User: A nanobody covers a largely hydrophobic surface of helix, strand and loop on a GyrI-like domain-containing protein from Bacillales. How does it sit there?

Target: MKFKIETLPNYRIAYMRRVGPYGPANIEVMEKLKKWAKKKDLLESAILFAIPQDNPETTLPDHCRFDACIVIPHDYQVDDSVFEGEISGGRT

Starting binder: QVQLQESGGGLVQAGGSLRLSCAASGNTSSIFFIGWYRQAPGKEREFVAGIFLGVTNYADSVKGRFTISRDNAKNTVYLQMNSLKPEDTAVYYCAAFGYLPLDSYWGQGTQVTVSS

This is the structural model for those sequences.
Amino acid sequence: MKFKIETLPNYRIAYMRRVGPYGPANIEVMEKLKKWAKKKDLLESAILFAIPQDNPETTLPDHCRFDACIVIPHDYQVDDSVFEGEISGGRT
Amino acid sequence: QVQLQESGGGLVQAGGSLRLSCAASGNTSSIFFIGWYRQAPGKEREFVAGIFLGVTNYADSVKGRFTISRDNAKNTVYLQMNSLKPEDTAVYYCAAFGYLPLDSYWGQGTQVTVSS
């Protein structure tokens, strides 16, 4: 019996983005996403995470993007207060 | 699951110095930020200094007077506070932010009082 290499699943996310110097203001977007998720009854089994999208050593502070993210069902209807995206499970 | 314990606060005269310590324990593998906030009576908590993805950041009000450093072997962050002013009087909190889960962790706070 052989093991097959399977395609990793894509994860659908809702996210809130802050643009600016990485630091204390990032708490605000983290808490804002948590409040949104709680209001939508998404928190019970939610996977929440953060993505610092830019390297602060090579990116101007005012251009650094920080995303607070939550995994959502593929058929979930998001509202206007969040962005929608996908995170690929694999490199290829 | 991260615990933070501050120490080193106290009473000091204006122009003096103090060094704060923050010992971190628990699962620190997913921490992307560790640093210091402060809160004076009747004011909102404000950022002081921190290490975000290895890069140090300072509030404008403390630049040149405060220095943050880390001892990774001890899981400890330090805040060296020089040229202290009465407006630096506050409860100082150590804080850490985690990637996964997305969360914030806070110490109990240590009082710093600067007399004129």

Reply: All structures and outcomes here are computed, not measured. Numbering is sequential along each chain, without an antibody scheme.

The binder's CDR2 residues Phe52, Leu53 and Val55 cover target loop residues Tyr22, Gly23, Pro52 and Pro56, while its framework Phe47 meets target Pro24. In CDR1, Phe32 lies against target Met30 and Phe66. In CDR3, Phe97 meets Ile27 on a target helix, and Tyr99 and Leu102 form backbone hydrogen bonds with Ala50 and Leu48, respectively, on a target strand. This design is the first incumbent, which a mutant must beat to be carried forward.

User: What does L100R do?

Reply: L100R is predicted to weaken binding. Binder Leu100, in CDR3, only grazes target Phe49, yet the mutant cannot be placed reliably. A charged side chain may suit this hydrophobic strand poorly.

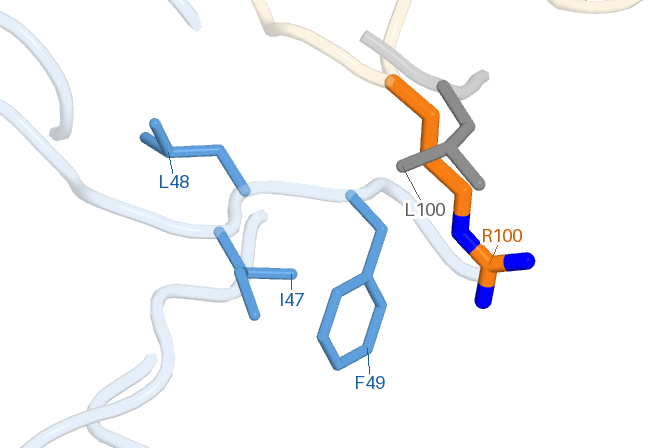
L100R beside target Ile47, Leu48 and Phe49, with the old side chain gray, the new one orange and target residues blue. Each close-up shows one of several predicted models, with close polar atoms joined by dashes; the text goes by what most predictions agree on, which may be fewer bonds.

User: And F52Y?

Reply: Predicted affinity is lower with F52Y. Binder Phe52 rests against target Tyr22, Gly23 and Phe66, whereas the mutant's position is uncertain. The added hydroxyl may be costly to bury there.

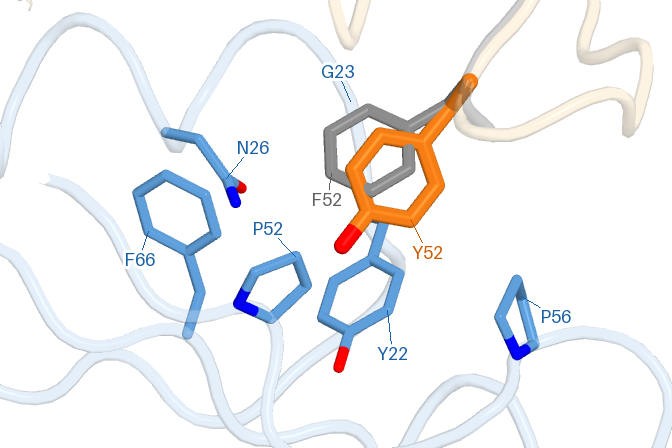
F52Y laid onto the incumbent's pose, near target Tyr22, Gly23 and Phe66.

User: What about N57Q with F97M?

Reply: The pair is expected to hurt. Binder Asn57 brushes target Tyr22, and binder Phe97 contacts target Ile27. No dependable arrangement emerges with the longer amide and flexible methionine, and neither can be blamed alone.

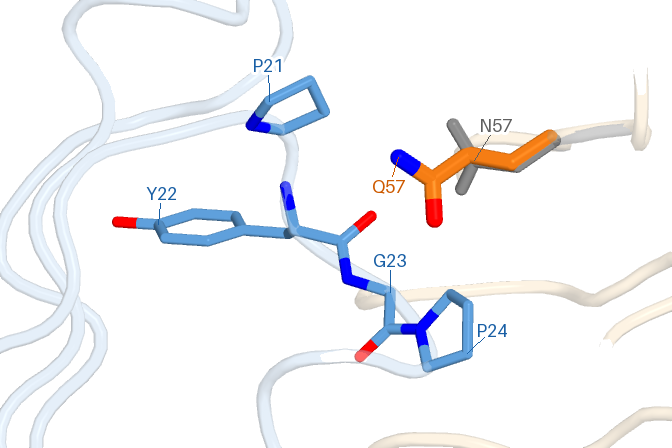
N57Q laid onto the incumbent's pose, near target Tyr22, Gly23 and Pro24.

User: F52V together with Y99V?

Reply: These substitutions are predicted to impair binding. They remove binder rings beside target Tyr22 and Ala50, leaving the complex poorly defined. Their separate effects are unknown.

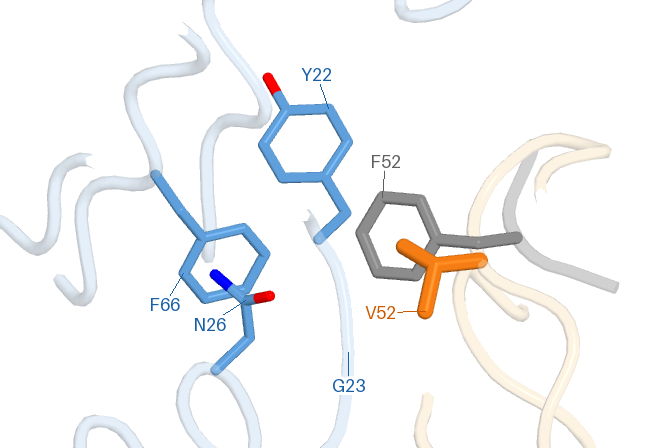
F52V with target Tyr22, Gly23, Asn26 and Phe66.

User: How does Y99D fare?

Reply: Y99D lowers predicted affinity, and the mutant has no clear placement. Binder Tyr99 bonds to target Ala50 through its backbone, which aspartate could also do, so that contact does not explain the loss.

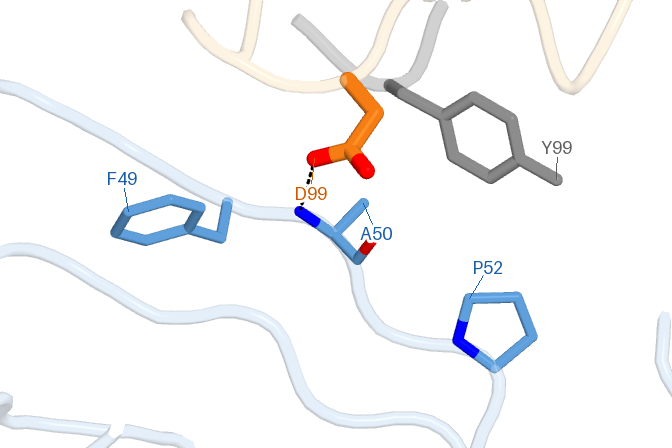
Y99D with target Phe49, Ala50 and Pro52.

User: And D103L?

Reply: D103L is expected to hurt. Binder Asp103, in CDR3, has no consistent target contact, and the mutant's position is unresolved, so the contacts offer no explanation.

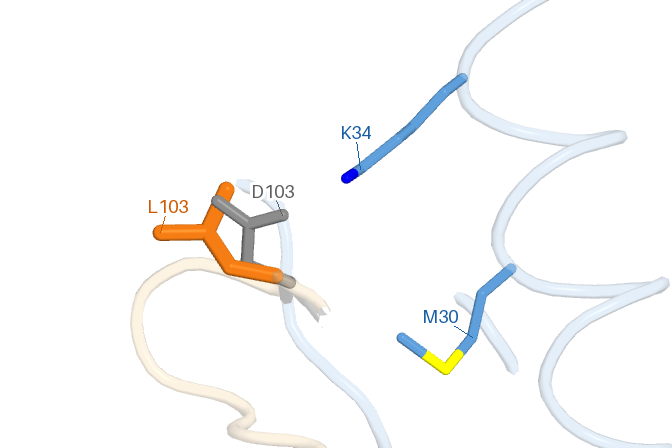
D103L laid onto the incumbent's pose, near target Met30 and Lys34.

User: What of F52L plus F97Q?

Reply: Predicted binding is weaker with this pair. The binder gives up rings against target Tyr22 and Ile27 and finds no reliable fit. A polar glutamine may suit that isoleucine poorly, though neither substitution is isolated.

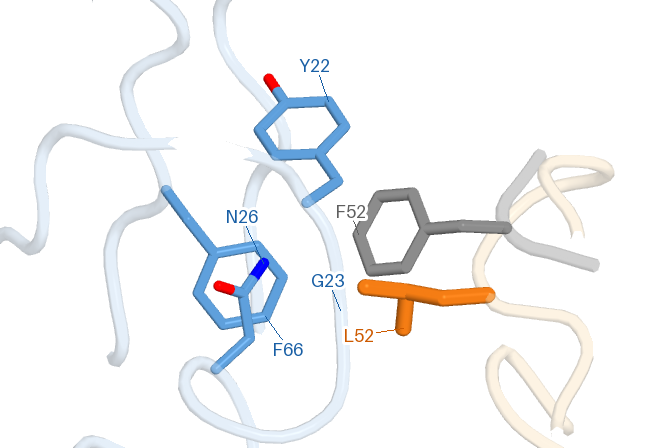
F52L with target Tyr22, Gly23, Asn26 and Phe66.

User: What does F97Y do?

Reply: F97Y is predicted to improve binding, and this mutant becomes the incumbent. The ring keeps its contact with target Ile27 and also reaches Met30, although binder Leu102 loses contact with target Ala50. Broader coverage of the helix plausibly explains the gain.

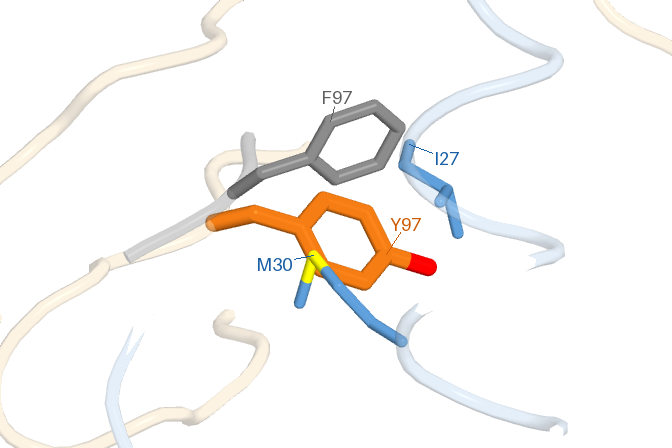
F97Y with target Ile27 and Met30.

User: And Y97M?

Reply: Predicted affinity is far lower with Y97M. Binder Tyr97 spans target Ile27 and Met30, while the mutant cannot be positioned with confidence. A flexible chain seems a poor replacement for a flat ring here.

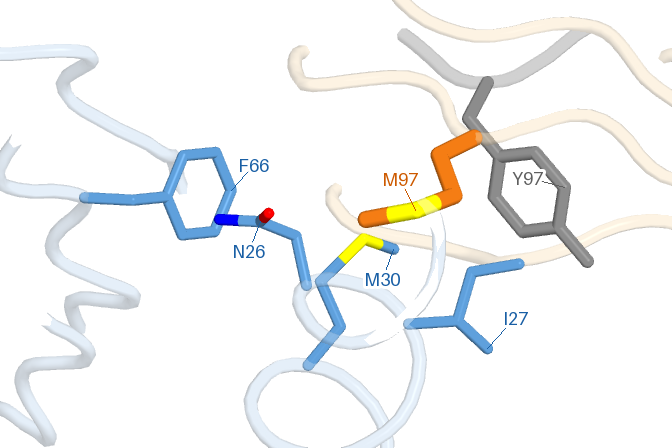
Y97M with target Asn26, Ile27, Met30 and Phe66.

User: How about F52N with N57D?

Reply: Together they are predicted to weaken binding greatly. In the incumbent, Phe52 contacts target Tyr22, Gly23 and Ile27, while binder Asn57 hydrogen-bonds to the target's Tyr22 backbone and touches its Pro24. The mutant has no settled placement. Lost hydrophobic surface could matter, as could aspartate's inability to donate a side-chain hydrogen bond.

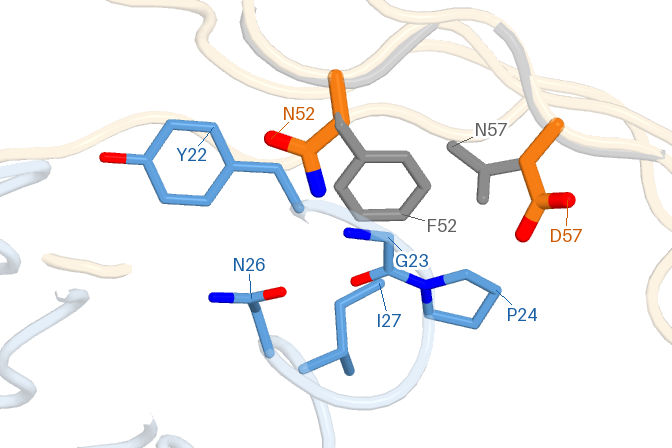
F52N and N57D laid onto the incumbent's pose, near target Tyr22, Gly23, Pro24 and Ile27.

User: F52Q on its own?

Reply: F52Q is expected to hurt badly. No dependable contacts replace those of the ring with target Tyr22, Gly23 and Ile27. This single substitution suggests that the patch disfavors a polar side chain.

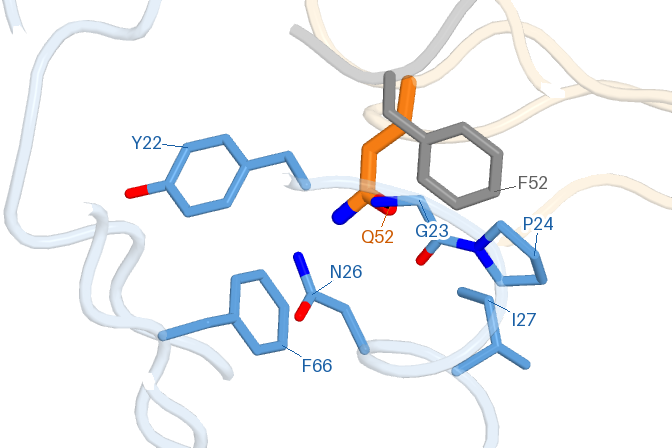
F52Q with target Tyr22, Gly23, Ile27 and Phe66.

User: What does Y99D do in this incumbent?

Reply: Y99D is again predicted to impair binding. The backbone bond and packing with target Ala50 give way to glancing contacts with Leu48 and Ala50, and binder Phe32 loses target Phe66. A charge here may loosen CDR3 from the strand.

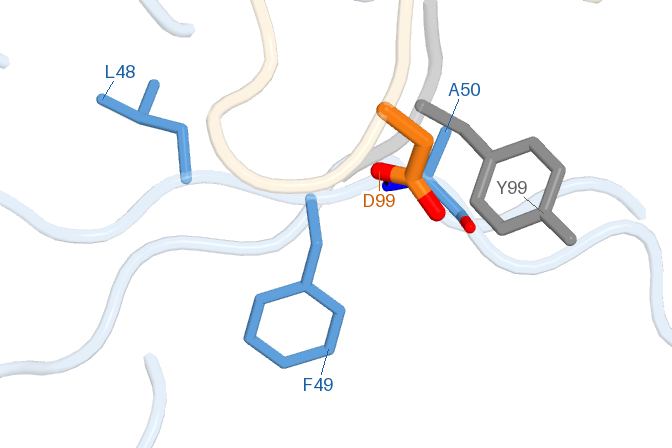
Y99D with target Leu48, Phe49 and Ala50.

User: And V55Y?

Reply: V55Y makes predicted affinity much lower. Binder Val55 sits against target Pro56, and the mutant has no trustworthy fit. Tyrosine may be too bulky beside this loop.

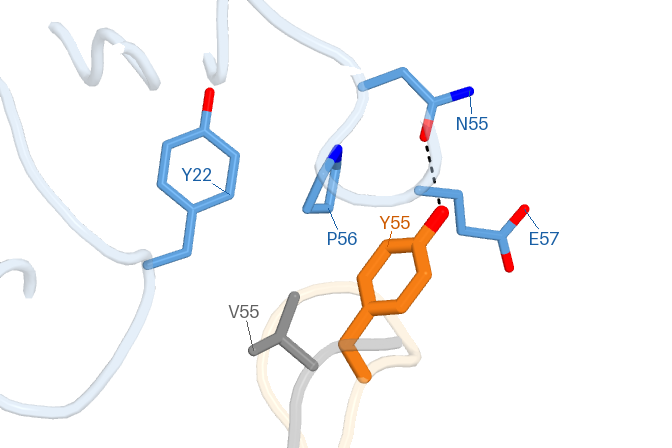
V55Y with target Tyr22, Asn55, Pro56 and Glu57.

User: What about Y99F with L102I?

Reply: The pair leaves predicted binding about the same, so the incumbent stays. Both backbone bonds to the target strand persist, and binder Ile102 keeps target Met30, Leu48 and Phe49 while adding Ala50. Similar hydrophobic shapes appear acceptable, and the tyrosine hydroxyl dispensable.

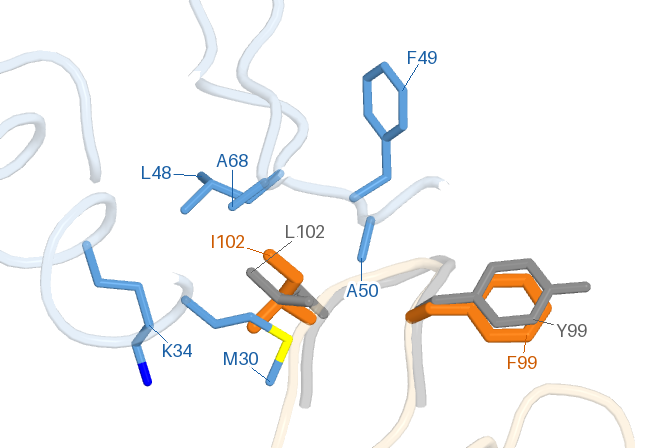
L102I and Y99F with target Met30, Leu48, Phe49 and Ala50.

User: F52V with L53I?

Reply: Predicted affinity is essentially unchanged, and neither substitution is kept. Binder residue 52 trades target Ile27 for Asn26, and binder residue 53 adds target Phe66. Elsewhere, the binder's Val55 gains target Tyr22, and its Tyr99 takes over from Leu100 against target Phe49, but both backbone bonds to the strand disappear. New packing may offset that loss.

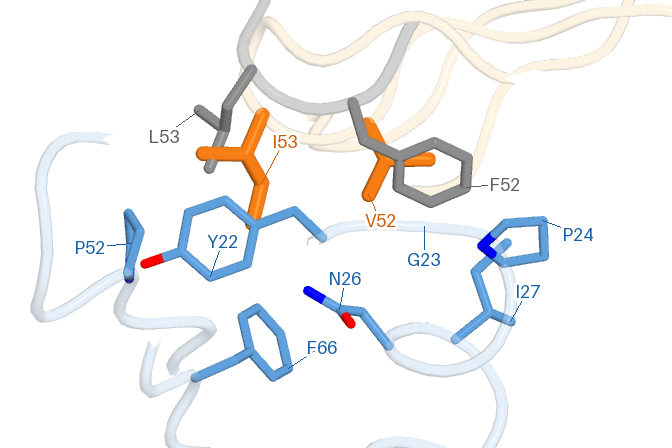
F52V and L53I with target Tyr22, Asn26, Pro52 and Phe66.

User: How does L100G fare?

Reply: L100G is predicted to weaken binding. The incumbent's Leu100 leans on target Phe49, whereas the mutant's placement is uncertain. Glycine removes that side chain and may make CDR3 too flexible.

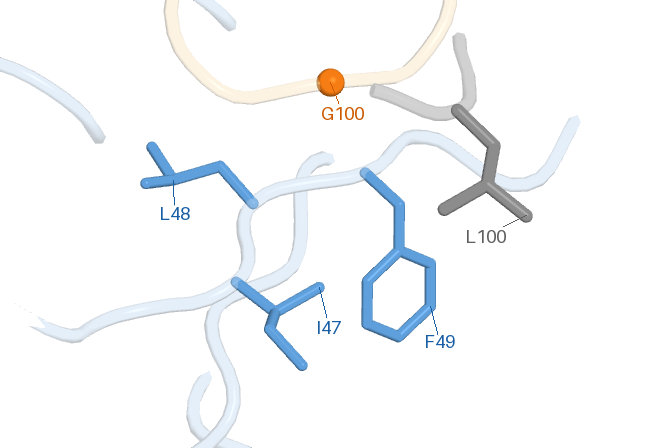
L100G laid onto the incumbent's pose, near target Ile47, Leu48 and Phe49.

User: And T28I with F52A?

Reply: This pair is expected to help, and both substitutions enter the incumbent. Binder Ala52 keeps target Tyr22 and Gly23 but loses Ile27, while binder Leu102 regains target Ala50. CDR1 residue 28 has no lasting target contact before or after. A small alanine may let the binder settle better, but neither substitution can take the credit alone.

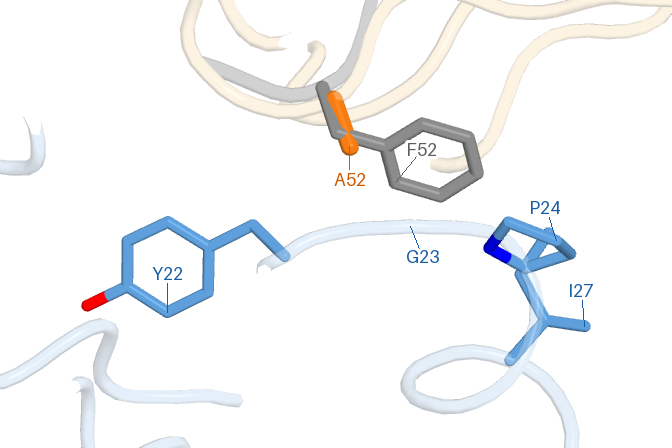
F52A with target Tyr22, Gly23, Pro24 and Ile27.

User: What does P101D do?

Reply: P101D is predicted to strengthen binding and is carried forward. Binder Pro101 only skims target Leu48, whereas Asp101 forms a backbone hydrogen bond with it. Binder Leu102 loses its own bond to that residue but gains contact with target Lys34, and binder Tyr99 shifts its packing from target Ala50 to Pro52. Replacing proline frees the backbone and supplies an NH group, which may matter more than the charge.

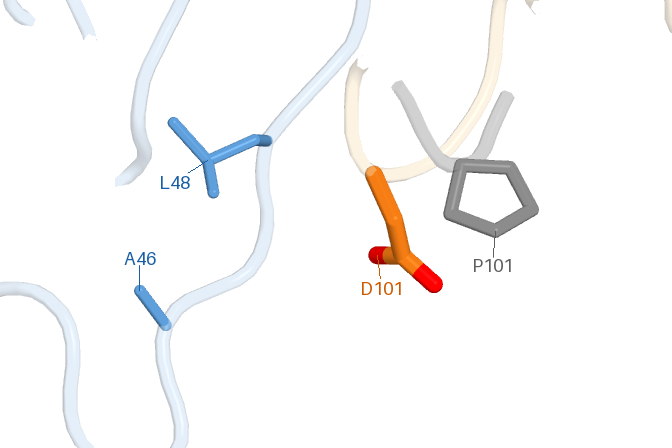
P101D with target Ala46 and Leu48.

User: What about Y97F with D101P?

Reply: Predicted affinity falls sharply with these reversions. The incumbent's Tyr97 covers target Ile27 and Met30, and its Asp101 bonds to target Leu48, but the mutant cannot be placed reliably. Each substitution undoes an earlier gain, so both probably contribute.

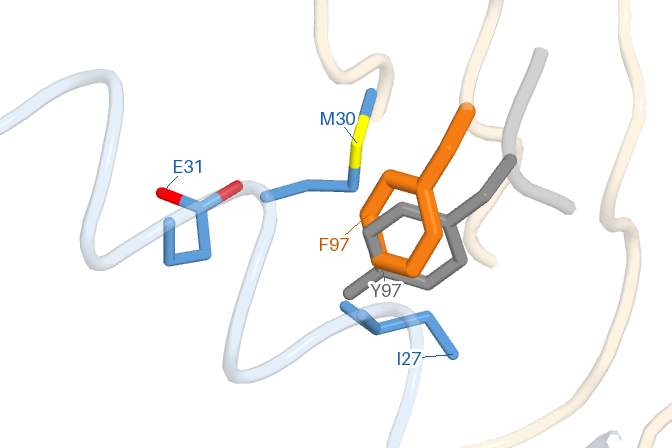
Y97F with target Ile27, Met30 and Glu31.

User: Which design comes out best, and what does this target want?

Reply: The best carries T28I, F52A, F97Y and P101D. Its predicted affinity is far higher than the starting binder's, with moderate confidence in the modelled interface.

Best design: QVQLQESGGGLVQAGGSLRLSCAASGNISSIFFIGWYRQAPGKEREFVAGIALGVTNYADSVKGRFTISRDNAKNTVYLQMNSLKPEDTAVYYCAAYGYLDLDSYWGQGTQVTVSS

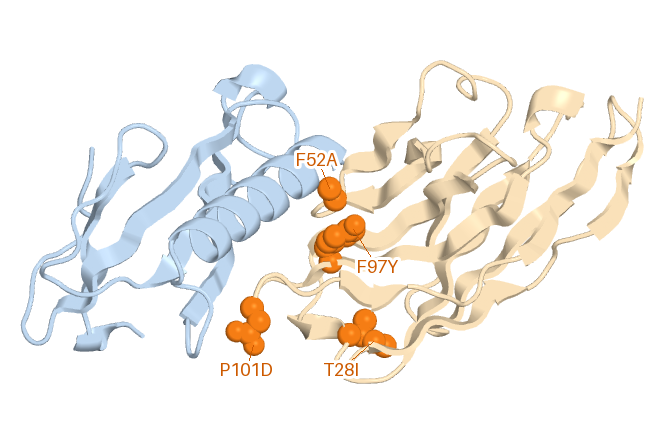
The whole complex, with the target pale blue, the binder pale orange and side chains that differ from the start as orange spheres.

Against the target's helix, the predictions favor an aromatic ring at binder position 97, with tyrosine ahead of phenylalanine. It covers target Ile27 and Met30 together with binder Phe32, while binder Phe33 also meets target Ile27.

Along the target strand from Leu48 to Ala50, they favor backbone pairing with CDR3. That goes with an aromatic residue at binder position 99, leucine at 100, aspartate over proline at 101, and leucine or apparently isoleucine at 102.

Over the target's loops, they favor nonpolar side chains at binder positions 52, 53 and 55, with binder Asn57 bonding to the backbone of target Tyr22 and binder Phe47 meeting target Pro24. Binder position 52 need not be large, since the best design has alanine there.

The predictions argue against giving the binder polar groups at 52, a bulky ring at 55, methionine at 97, aspartate at 99, arginine or glycine at 100, or leucine at 103.